# Mutating an antibody Fv against PPT2

The target is human lysosomal thioesterase PPT2.

Target sequence: SYKPVIVVHGLFDSSYSFRHLLEYINETHPGTVVTVLDLFDGRESLRPLWEQVQGFREAVVPIMAKAPQGVHLICYSQGGLVCRALLSVMDDHNVDSFISLSSPQMGQYGDTDYLKWLFPTSMRSNLYRICYSPWGQEFSICNYWHDPHHDDLYLNASSFLALINGERDHPNATVWRKNFLRVGHLVLIGGPDDGVITPWQSSFFGFYDANETVLEMEEQLVYLRDSFGLKTLLARGAIVRCPMAGISHTAWHSNRTLYETCIEPWLS

Starting Fv, numbered sequentially along each chain: VH: QVQLVQSGAEVKKPGSSVKVSCKASGGTFSSYVISWVRQAPGQGLEYLGYIIPIFGTANYNEKFKGRVTITADKSTSTAYMELSSLRSEDTAVYYCARVGYDSYGYEPFDYWGQGTMVTVSS VL: DVVMTQSPLSLPVTLGQPASISCRSSQSLVYSDGNTYLYWFQQRPGQSPRRLIYKVSNRDSGVPDRFSGSGSGTDFTLKISRVEAEDVGVYYCMQGTHWPYTFGQGTKLEIK

A model of the two together, with the target as the first chain:
Amino acid sequence: SYKPVIVVHGLFDSSYSFRHLLEYINETHPGTVVTVLDLFDGRESLRPLWEQVQGFREAVVPIMAKAPQGVHLICYSQGGLVCRALLSVMDDHNVDSFISLSSPQMGQYGDTDYLKWLFPTSMRSNLYRICYSPWGQEFSICNYWHDPHHDDLYLNASSFLALINGERDHPNATVWRKNFLRVGHLVLIGGPDDGVITPWQSSFFGFYDANETVLEMEEQLVYLRDSFGLKTLLARGAIVRCPMAGISHTAWHSNRTLYETCIEPWLS
Amino acid sequence: QVQLVQSGAEVKKPGSSVKVSCKASGGTFSSYVISWVRQAPGQGLEYLGYIIPIFGTANYNEKFKGRVTITADKSTSTAYMELSSLRSEDTAVYYCARVGYDSYGYEPFDYWGQGTMVTVSS
Amino acid sequence: DVVMTQSPLSLPVTLGQPASISCRSSQSLVYSDGNTYLYWFQQRPGQSPRRLIYKVSNRDSGVPDRFSGSGSGTDFTLKISRVEAEDVGVYYCMQGTHWPYTFGQGTKLEIK
Repeated sequence: SYKPVIVVHGLFDSSYSFRHLLEYINETHPGTVVTVLDLFDGRESLRPLWEQVQGFREAVVPIMAKAPQGVHLICYSQGGLVCRALLSVMDDHNVDSFISLSSPQMGQYGDTDYLKWLFPTSMRSNLYRICYSPWGQEFSICNYWHDPHHDDLYLNASSFLALINGERDHPNATVWRKNFLRVGHLVLIGGPDDGVITPWQSSFFGFYDANETVLEMEEQLVYLRDSFGLKTLLARGAIVRCPMAGISHTAWHSNRTLYETCIEPWLS
Repeated sequence: QVQLVQSGAEVKKPGSSVKVSCKASGGTFSSYVISWVRQAPGQGLEYLGYIIPIFGTANYNEKFKGRVTITADKSTSTAYMELSSLRSEDTAVYYCARVGYDSYGYEPFDYWGQGTMVTVSS
Repeated sequence: DVVMTQSPLSLPVTLGQPASISCRSSQSLVYSDGNTYLYWFQQRPGQSPRRLIYKVSNRDSGVPDRFSGSGSGTDFTLKISRVEAEDVGVYYCMQGTHWPYTFGQGTKLEIK
């Protein structure tokens, strides 16, 4: 039989968004227990990411306990950051495949379509003023906002991303790395036509330098220092990169070709 | 010059609702955080919550969750605070105040509204 | 919630003499960015509060230099070197580090 699958949704999202993904899993892996976590839906997805991590942790514990052979995680968009932090804080997780579905793993520095409607002038160059403050850090999008032109503010003010990436010292950093490294596979999914994740290479742990030139994962300081285990995972052959063009941000969990190519092989 | 102007005083019965407005002028409203703070007669200050208009949602003090709604209208540069299920204990002056980016950085409460007296009596 | 405790709650002062107001927090106010989000406000009779000091010791524009703030961690002080008649009112400290952000009880400064 197949390992249980746990699904974690993204910003302004809910469990209903994954109905097509559930259909695909049922067709290819009949009998698989799939749980789409119904927490922090809609506007609640703006609550601080550490609060979300705690809530999702409480929900996954009984599921993992019932499946000693392991589980898989499929984590979409903002949900991929929740899941990565979850894997770091849980010393007893039994996750085999962590499938990161177009998640801003190195952060976000871009106007989304809904923010552009509100602020036709460039908003991304000014959002750091709100986000790198205590008032802003109470909202999830600011927890992973990563302004490459204000990296000093990011490094000091980020209450979430800079910590789970090991970019700022934390007493638990060594334990978090150890816990994260217990994952069997890290499956990275994303693509150039996403339209929301900026740069789209954030889904593959790439990100902008100060000139907005994208540096790939292997060029990032957090990789080179192996701050949370990326270099170790790559050396083990545990990182799978599955880029796919032509998929918009809201279509990743409802595209059959994407599922068959990038997700299905990892649902043992 | 940043200025916050609030709606006028209100007298309400227990169980009803009140909605107080706070209109901003000067500066860039989208870059503000609009906070709501109240002061019961002869008492100190109490923080109700705040809204970041860019995100279109508010952060609430848990004490008031379920009774307070804070919203913003970007087109009119106006924030609103609505308090429902009013009790006599809700009698207070309600202030809006901004957290904004100025020459000193991103700092709270450099500008306050004039206050709105809400009286709850039967 | 972080409790902010001011002392004294009532402060009668002779004109021209110094005044000192203490504010203690139940938790450290040092934020992850190294800043301490501790503020002082003055509320004159019948008026809205006015910011005097931001982030412990930084005097706001238009605030006389007789006002100064100091402190660290959990212990903070507002000093007025020479009290003037216009200084009558209630003084509040506020912390902006830990949501929900909270105020001290207030210190009423009066001329005796």

All structures and binding outcomes here are computed, not measured.

## The heavy CDRs and light CDR1

Trial 1 mutates heavy Val33 to Ala and light Ser32 to Thr. The short version: likely better binding. In CDR-H1, valine rests against target Trp135, while alanine has no lasting contact. In CDR-L1, threonine only grazes target Asn156, Ala157 and Arg168, as serine does. The contacts do not explain the gain. Both mutations carry forward into the reference, the best design so far.

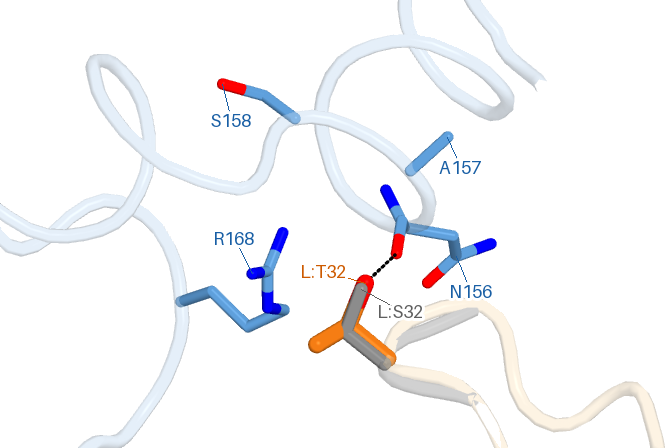
Light Ser32 (gray) to Thr (orange), with target Asn156, Ala157, Ser158 and Arg168 in blue. In every panel, a dashed line is a polar contact in that particular model; the text counts only contacts that most of the models share.

Trial 2 mutates heavy Tyr50 to Leu, heavy Ile52 to Tyr and heavy Tyr106 to Thr. Think of the set as a predicted downgrade to binding. In CDR-H2, Tyr50 lies against target Trp135 and Phe139 and hydrogen-bonds to the Trp135 backbone. Leucine cannot make that bond and hardly reaches either ring. Heavy Tyr52 adds contact with target Trp135, while Thr106 in CDR-H3 trades target Ile130 for a bond to the Arg129 backbone. The lost aromatic packing may outweigh these additions. The reference stands.

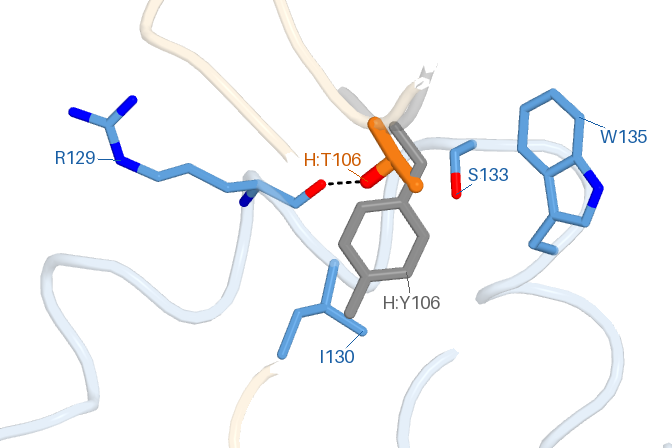
Heavy Tyr106 to Thr, with target Arg129, Ile130, Ser133 and Trp135.

## Light CDR1 and the CDR3 loops

Trial 3 mutates light Thr32 to Ser and light His98 to Glu. The predicted effect on binding is about nil. Serine skims the same target residues as threonine, and neither residue at position 98 in CDR-L3 holds a contact, so the added charge probably has little to act on. Neither mutation is kept.

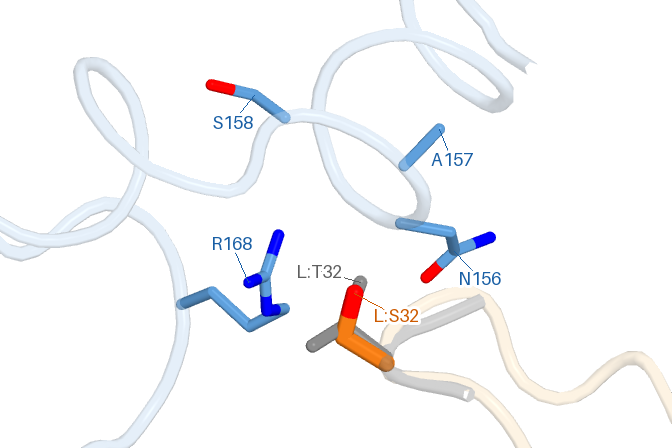
Light Thr32 to Ser, with target Asn156, Ala157, Ser158 and Arg168.

Trial 4 mutates light Thr32 to Ser and light Trp99 to Thr. Under this pair, modelled affinity moves downward. Serine gains a hydrogen bond to the target Asn156 backbone, but the broad indole in CDR-L3, which lies against target Glu138, gives way to a side chain that scarcely reaches it. Since the serine is tolerated in trial 3, losing the ring is the likelier cause. The pair is dropped.

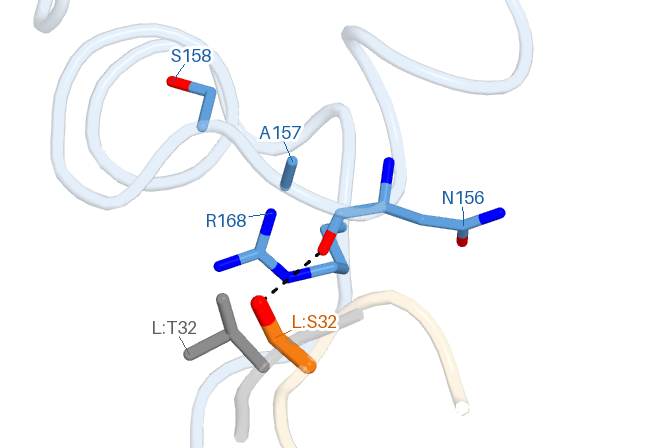
Light Thr32 to Ser, beside target Asn156, Ala157, Ser158 and Arg168.

Trial 5 mutates heavy Gly100 to Ser and light Thr32 to Ser. Against PPT2, the prediction is that this probably makes for a worse binder. Light Ser32 again bonds to target Asn156. In CDR-H3, Gly100 has no stable contact, and serine merely brushes target Trp135. Its neighbours change, however: heavy Val99 leaves target Trp135, and heavy Tyr101 moves from target Arg129 to Ile130 and Ser133. Glycine may allow a loop shape that serine disturbs. The reference stays.

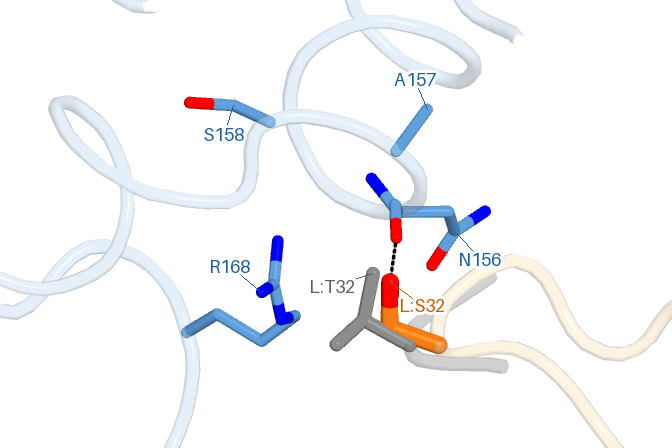
Light Thr32 to Ser, near target Asn156, Ala157, Ser158 and Arg168.

## Around target Pro134, Trp135 and Phe139

Trial 6 mutates heavy Tyr50 to Leu, heavy Pro108 to Tyr, light Thr32 to Tyr and light Trp99 to His. In short, predicted binding is far worse. Heavy Leu50 retains target Phe139 but loses both the packing and the hydrogen bond with Trp135. Heavy Tyr108 touches that tryptophan as proline does, light Tyr32 settles against target Asn156 and Ala157, and light His99 still meets target Glu138. The Fv shifts, and heavy Ile54 leaves target Phe119 and Met123. Replacing heavy Tyr50 is a suspect shared with trial 2, though extra bulk at heavy 108 could also displace the Fv. Nothing is kept.

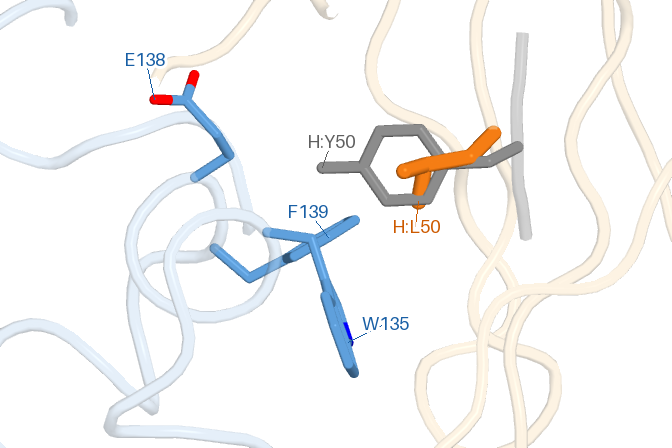
Heavy Tyr50 to Leu, with target Trp135, Glu138 and Phe139.

Trial 7 mutates heavy Val99 to Gly, light Thr32 to Ser, light His98 to Gln, light Trp99 to Phe and light Tyr101 to Phe. Think of these as an expected upgrade to binding. Heavy Gly99 gives up valine's contact with target Trp135. Light Phe101, lacking a hydroxyl, loses the bond to the target Pro134 backbone but packs against both Pro134 and Trp135. Light Phe99 keeps a ring on target Glu138, light Ser32 bonds to the target Asn156 backbone, and light Gln98 makes no lasting contact. A roomier, less polar pocket may suit the target tryptophan, but no mutation is isolated. All five enter the reference.

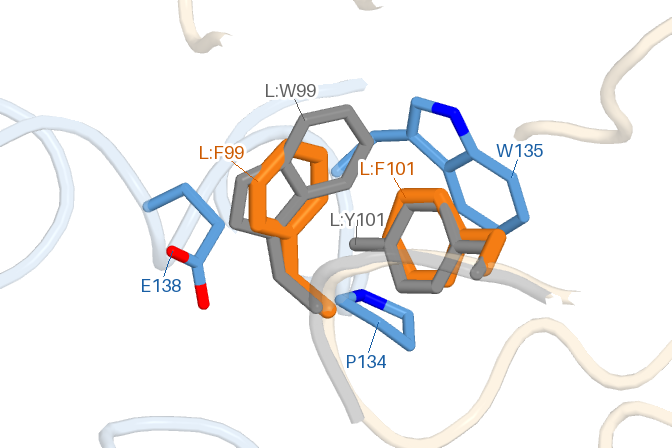
Light Tyr101 to Phe and light Trp99 to Phe, with target Pro134, Trp135 and Glu138.

Trial 8 mutates heavy Ile52 to Gln and light Tyr31 to Ser. The computed effect on binding is strongly unfavorable. In the reference, the isoleucine sits against target Ile130 and Phe139, and the tyrosine ring covers target Pro134. The mutant cannot be placed reliably on PPT2, so its contacts are unknown. Polar replacements plausibly suit these hydrophobic patches poorly. Both are discarded.

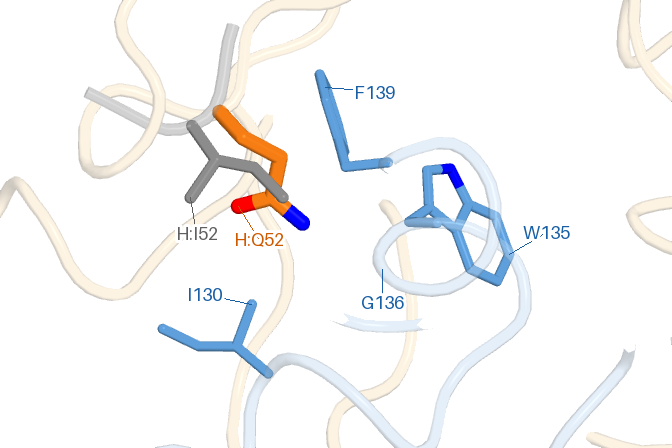
Heavy Ile52 to Gln, with target Ile130, Trp135, Gly136 and Phe139.

## Light CDR3 and the heavy framework

Trial 9 mutates heavy Glu62 to Asp and light Phe99 back to Trp. Under these changes, predicted affinity moves upward. Neither acid at framework position 62 has a steady target partner, and both rings at light 99 lie on target Glu138. Elsewhere, heavy Tyr47 gains a hydrogen bond to target Trp135, heavy Asn59 packs against target Glu138, and heavy Tyr101 reaches target Ile130. The larger indole may help seat this region, though its effect cannot be separated from the aspartate's. This becomes the reference.

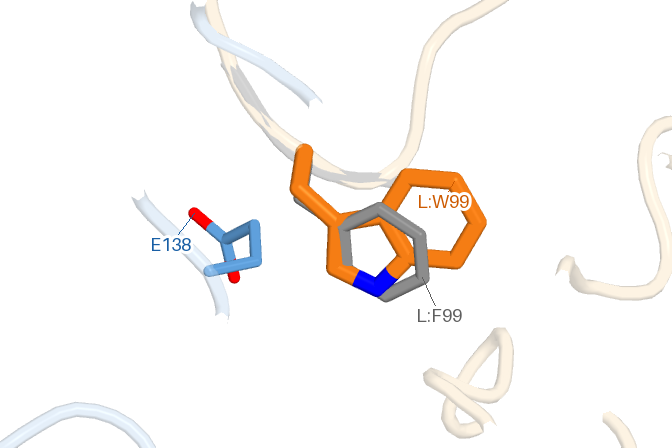
Light Phe99 to Trp, with target Glu138.

Trial 10 mutates light Met94 to Tyr. Against PPT2, this makes for an essentially unchanged binder in the prediction. Both side chains touch target Trp135 from CDR-L3, suggesting room for either a flexible chain or a ring. Heavy Ile54 picks up target Met123, while heavy Tyr47 loses its bond to target Trp135. Methionine stays.

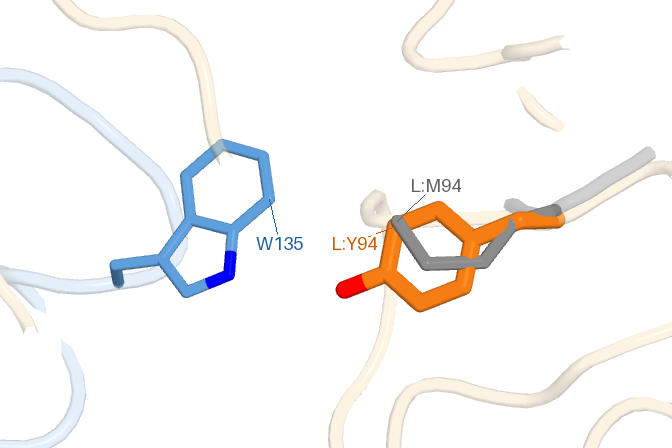
Light Met94 to Tyr, with target Trp135.

## Heavy CDR2 and its surroundings

Trial 11 mutates heavy Ala58 to Thr and heavy Asp62 to Glu. The short version: likely much worse binding. Locally little changes, as heavy 58 still grazes target Phe139 and heavy 62 still lacks a partner. Farther away, heavy Phe55 loses target Ile141, heavy Asn59 stops packing against target Glu138, and light Ser32 loses its bond to target Asn156, though heavy Ala33 and Ile54 gain contacts. Branched threonine may distort CDR-H2, but the glutamate also reverses part of trial 9 and could contribute. The reference holds.

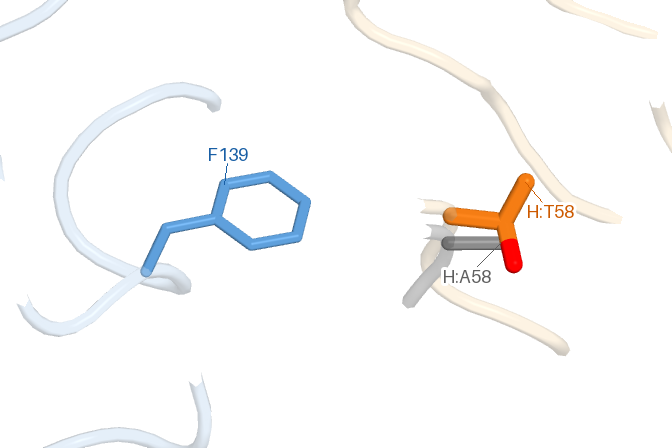
Heavy Ala58 to Thr, with target Phe139.

Trial 12 mutates heavy Thr57 to Ala and heavy Asp62 to Gln. Think of the pair as roughly neutral for predicted binding. Alanine preserves threonine's packing against target Leu46 and Phe139, so the hydroxyl appears dispensable. Glutamine, like aspartate, holds no target contact. Neither is adopted.

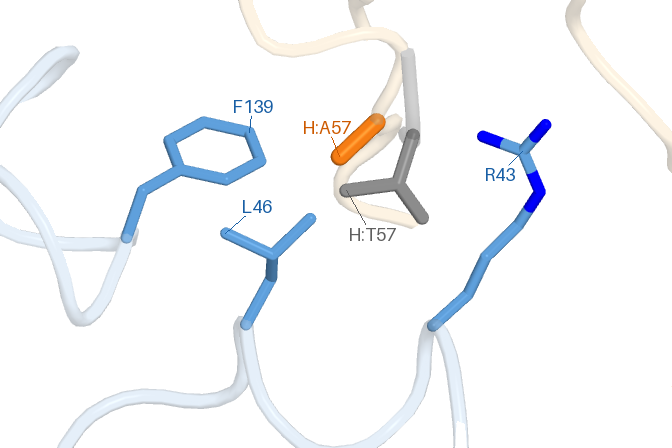
Heavy Thr57 to Ala, with target Arg43, Leu46 and Phe139.

Trial 13 mutates heavy Asp62 to Gln alone. Its computed effect on binding is essentially null. Neither side chain engages PPT2, although heavy Asn59 loses its packing against target Glu138. A negative charge at heavy 62 therefore seems unnecessary. The reference keeps aspartate.

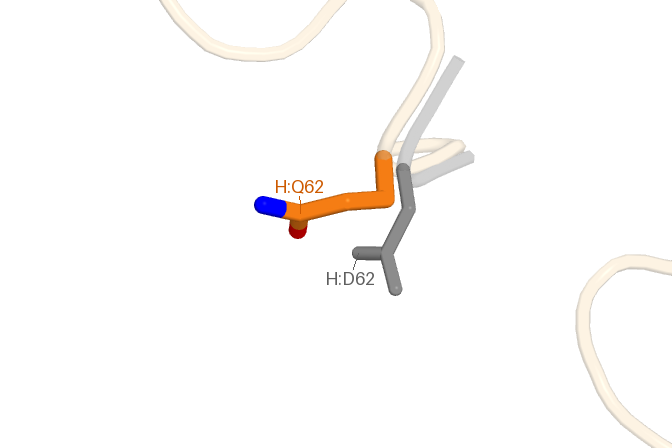
Heavy Asp62 to Gln, with no target residue near enough to draw.

Trial 14 mutates heavy Ser31 to Asp and heavy Asn59 to Arg. Under this pair, expected affinity hardly moves. In CDR-H1, serine only skims target Met123 and Ile130, whereas aspartate packs against Met123 and forms a salt bridge with target Arg129. Heavy Arg59 replaces asparagine's hydrogen bond to target Glu138 with salt bridges to Glu51 and Glu138, and also touches target Pro48 and Phe139. However, it approaches the positive target Arg47. That repulsion and the cost of stripping water from the new charges may cancel the gains. The reference is unchanged.

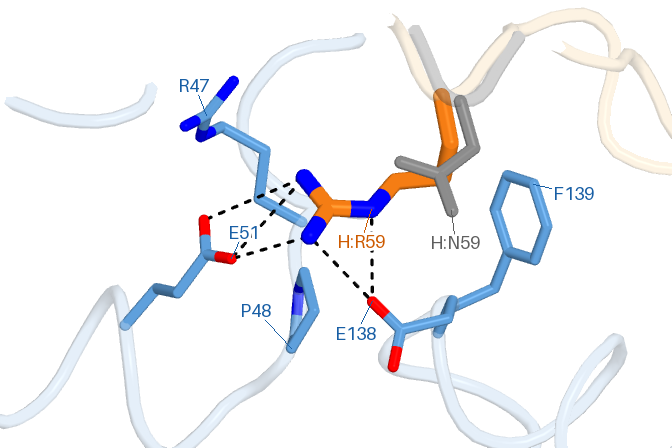
Heavy Asn59 to Arg, with target Arg47, Pro48, Glu51, Glu138 and Phe139.

## The whole interface

The best design comes from trial 9 and is predicted to bind far better than the start. It carries heavy Val33 to Ala, Glu62 to Asp and Val99 to Gly, with light His98 to Gln and Tyr101 to Phe.

Final Fv: VH: QVQLVQSGAEVKKPGSSVKVSCKASGGTFSSYAISWVRQAPGQGLEYLGYIIPIFGTANYNDKFKGRVTITADKSTSTAYMELSSLRSEDTAVYYCARGGYDSYGYEPFDYWGQGTMVTVSS VL: DVVMTQSPLSLPVTLGQPASISCRSSQSLVYSDGNTYLYWFQQRPGQSPRRLIYKVSNRDSGVPDRFSGSGSGTDFTLKISRVEAEDVGVYYCMQGTQWPFTFGQGTKLEIK

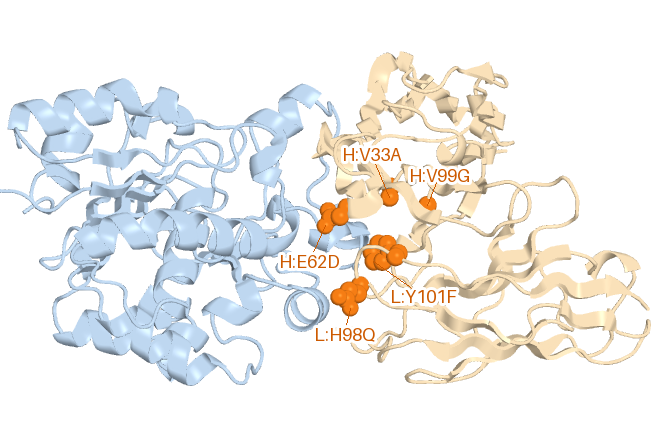
The final complex, with PPT2 pale blue, the Fv pale orange and side chains that differ from the start as orange spheres.

The predictions favor an aromatic and hydrophobic enclosure around target Pro134, Trp135 and Phe139. Heavy Tyr50 supplies a ring and a hydrogen bond to the target backbone, heavy Ile52 and Phe55 supply nonpolar packing, and light Tyr31, Tyr37 and Phe101 surround the proline. Beside target Glu138, light 99 does best with a large aromatic, tryptophan in the best design. Small residues at heavy 33 and 99, near target Trp135, accompany improvements, though neither is tested alone.

The predictions argue against designs that replace heavy Tyr50 with leucine, put polar, nonaromatic residues at heavy 52 and light 31, shrink light 99 to threonine, or enlarge heavy Ala58 and probably Gly100. Each warning rests on combined mutations. Heavy 57 and light 94 and 98 tolerate the alternatives tried, and added salt bridges at heavy 31 and 59 bring no predicted gain.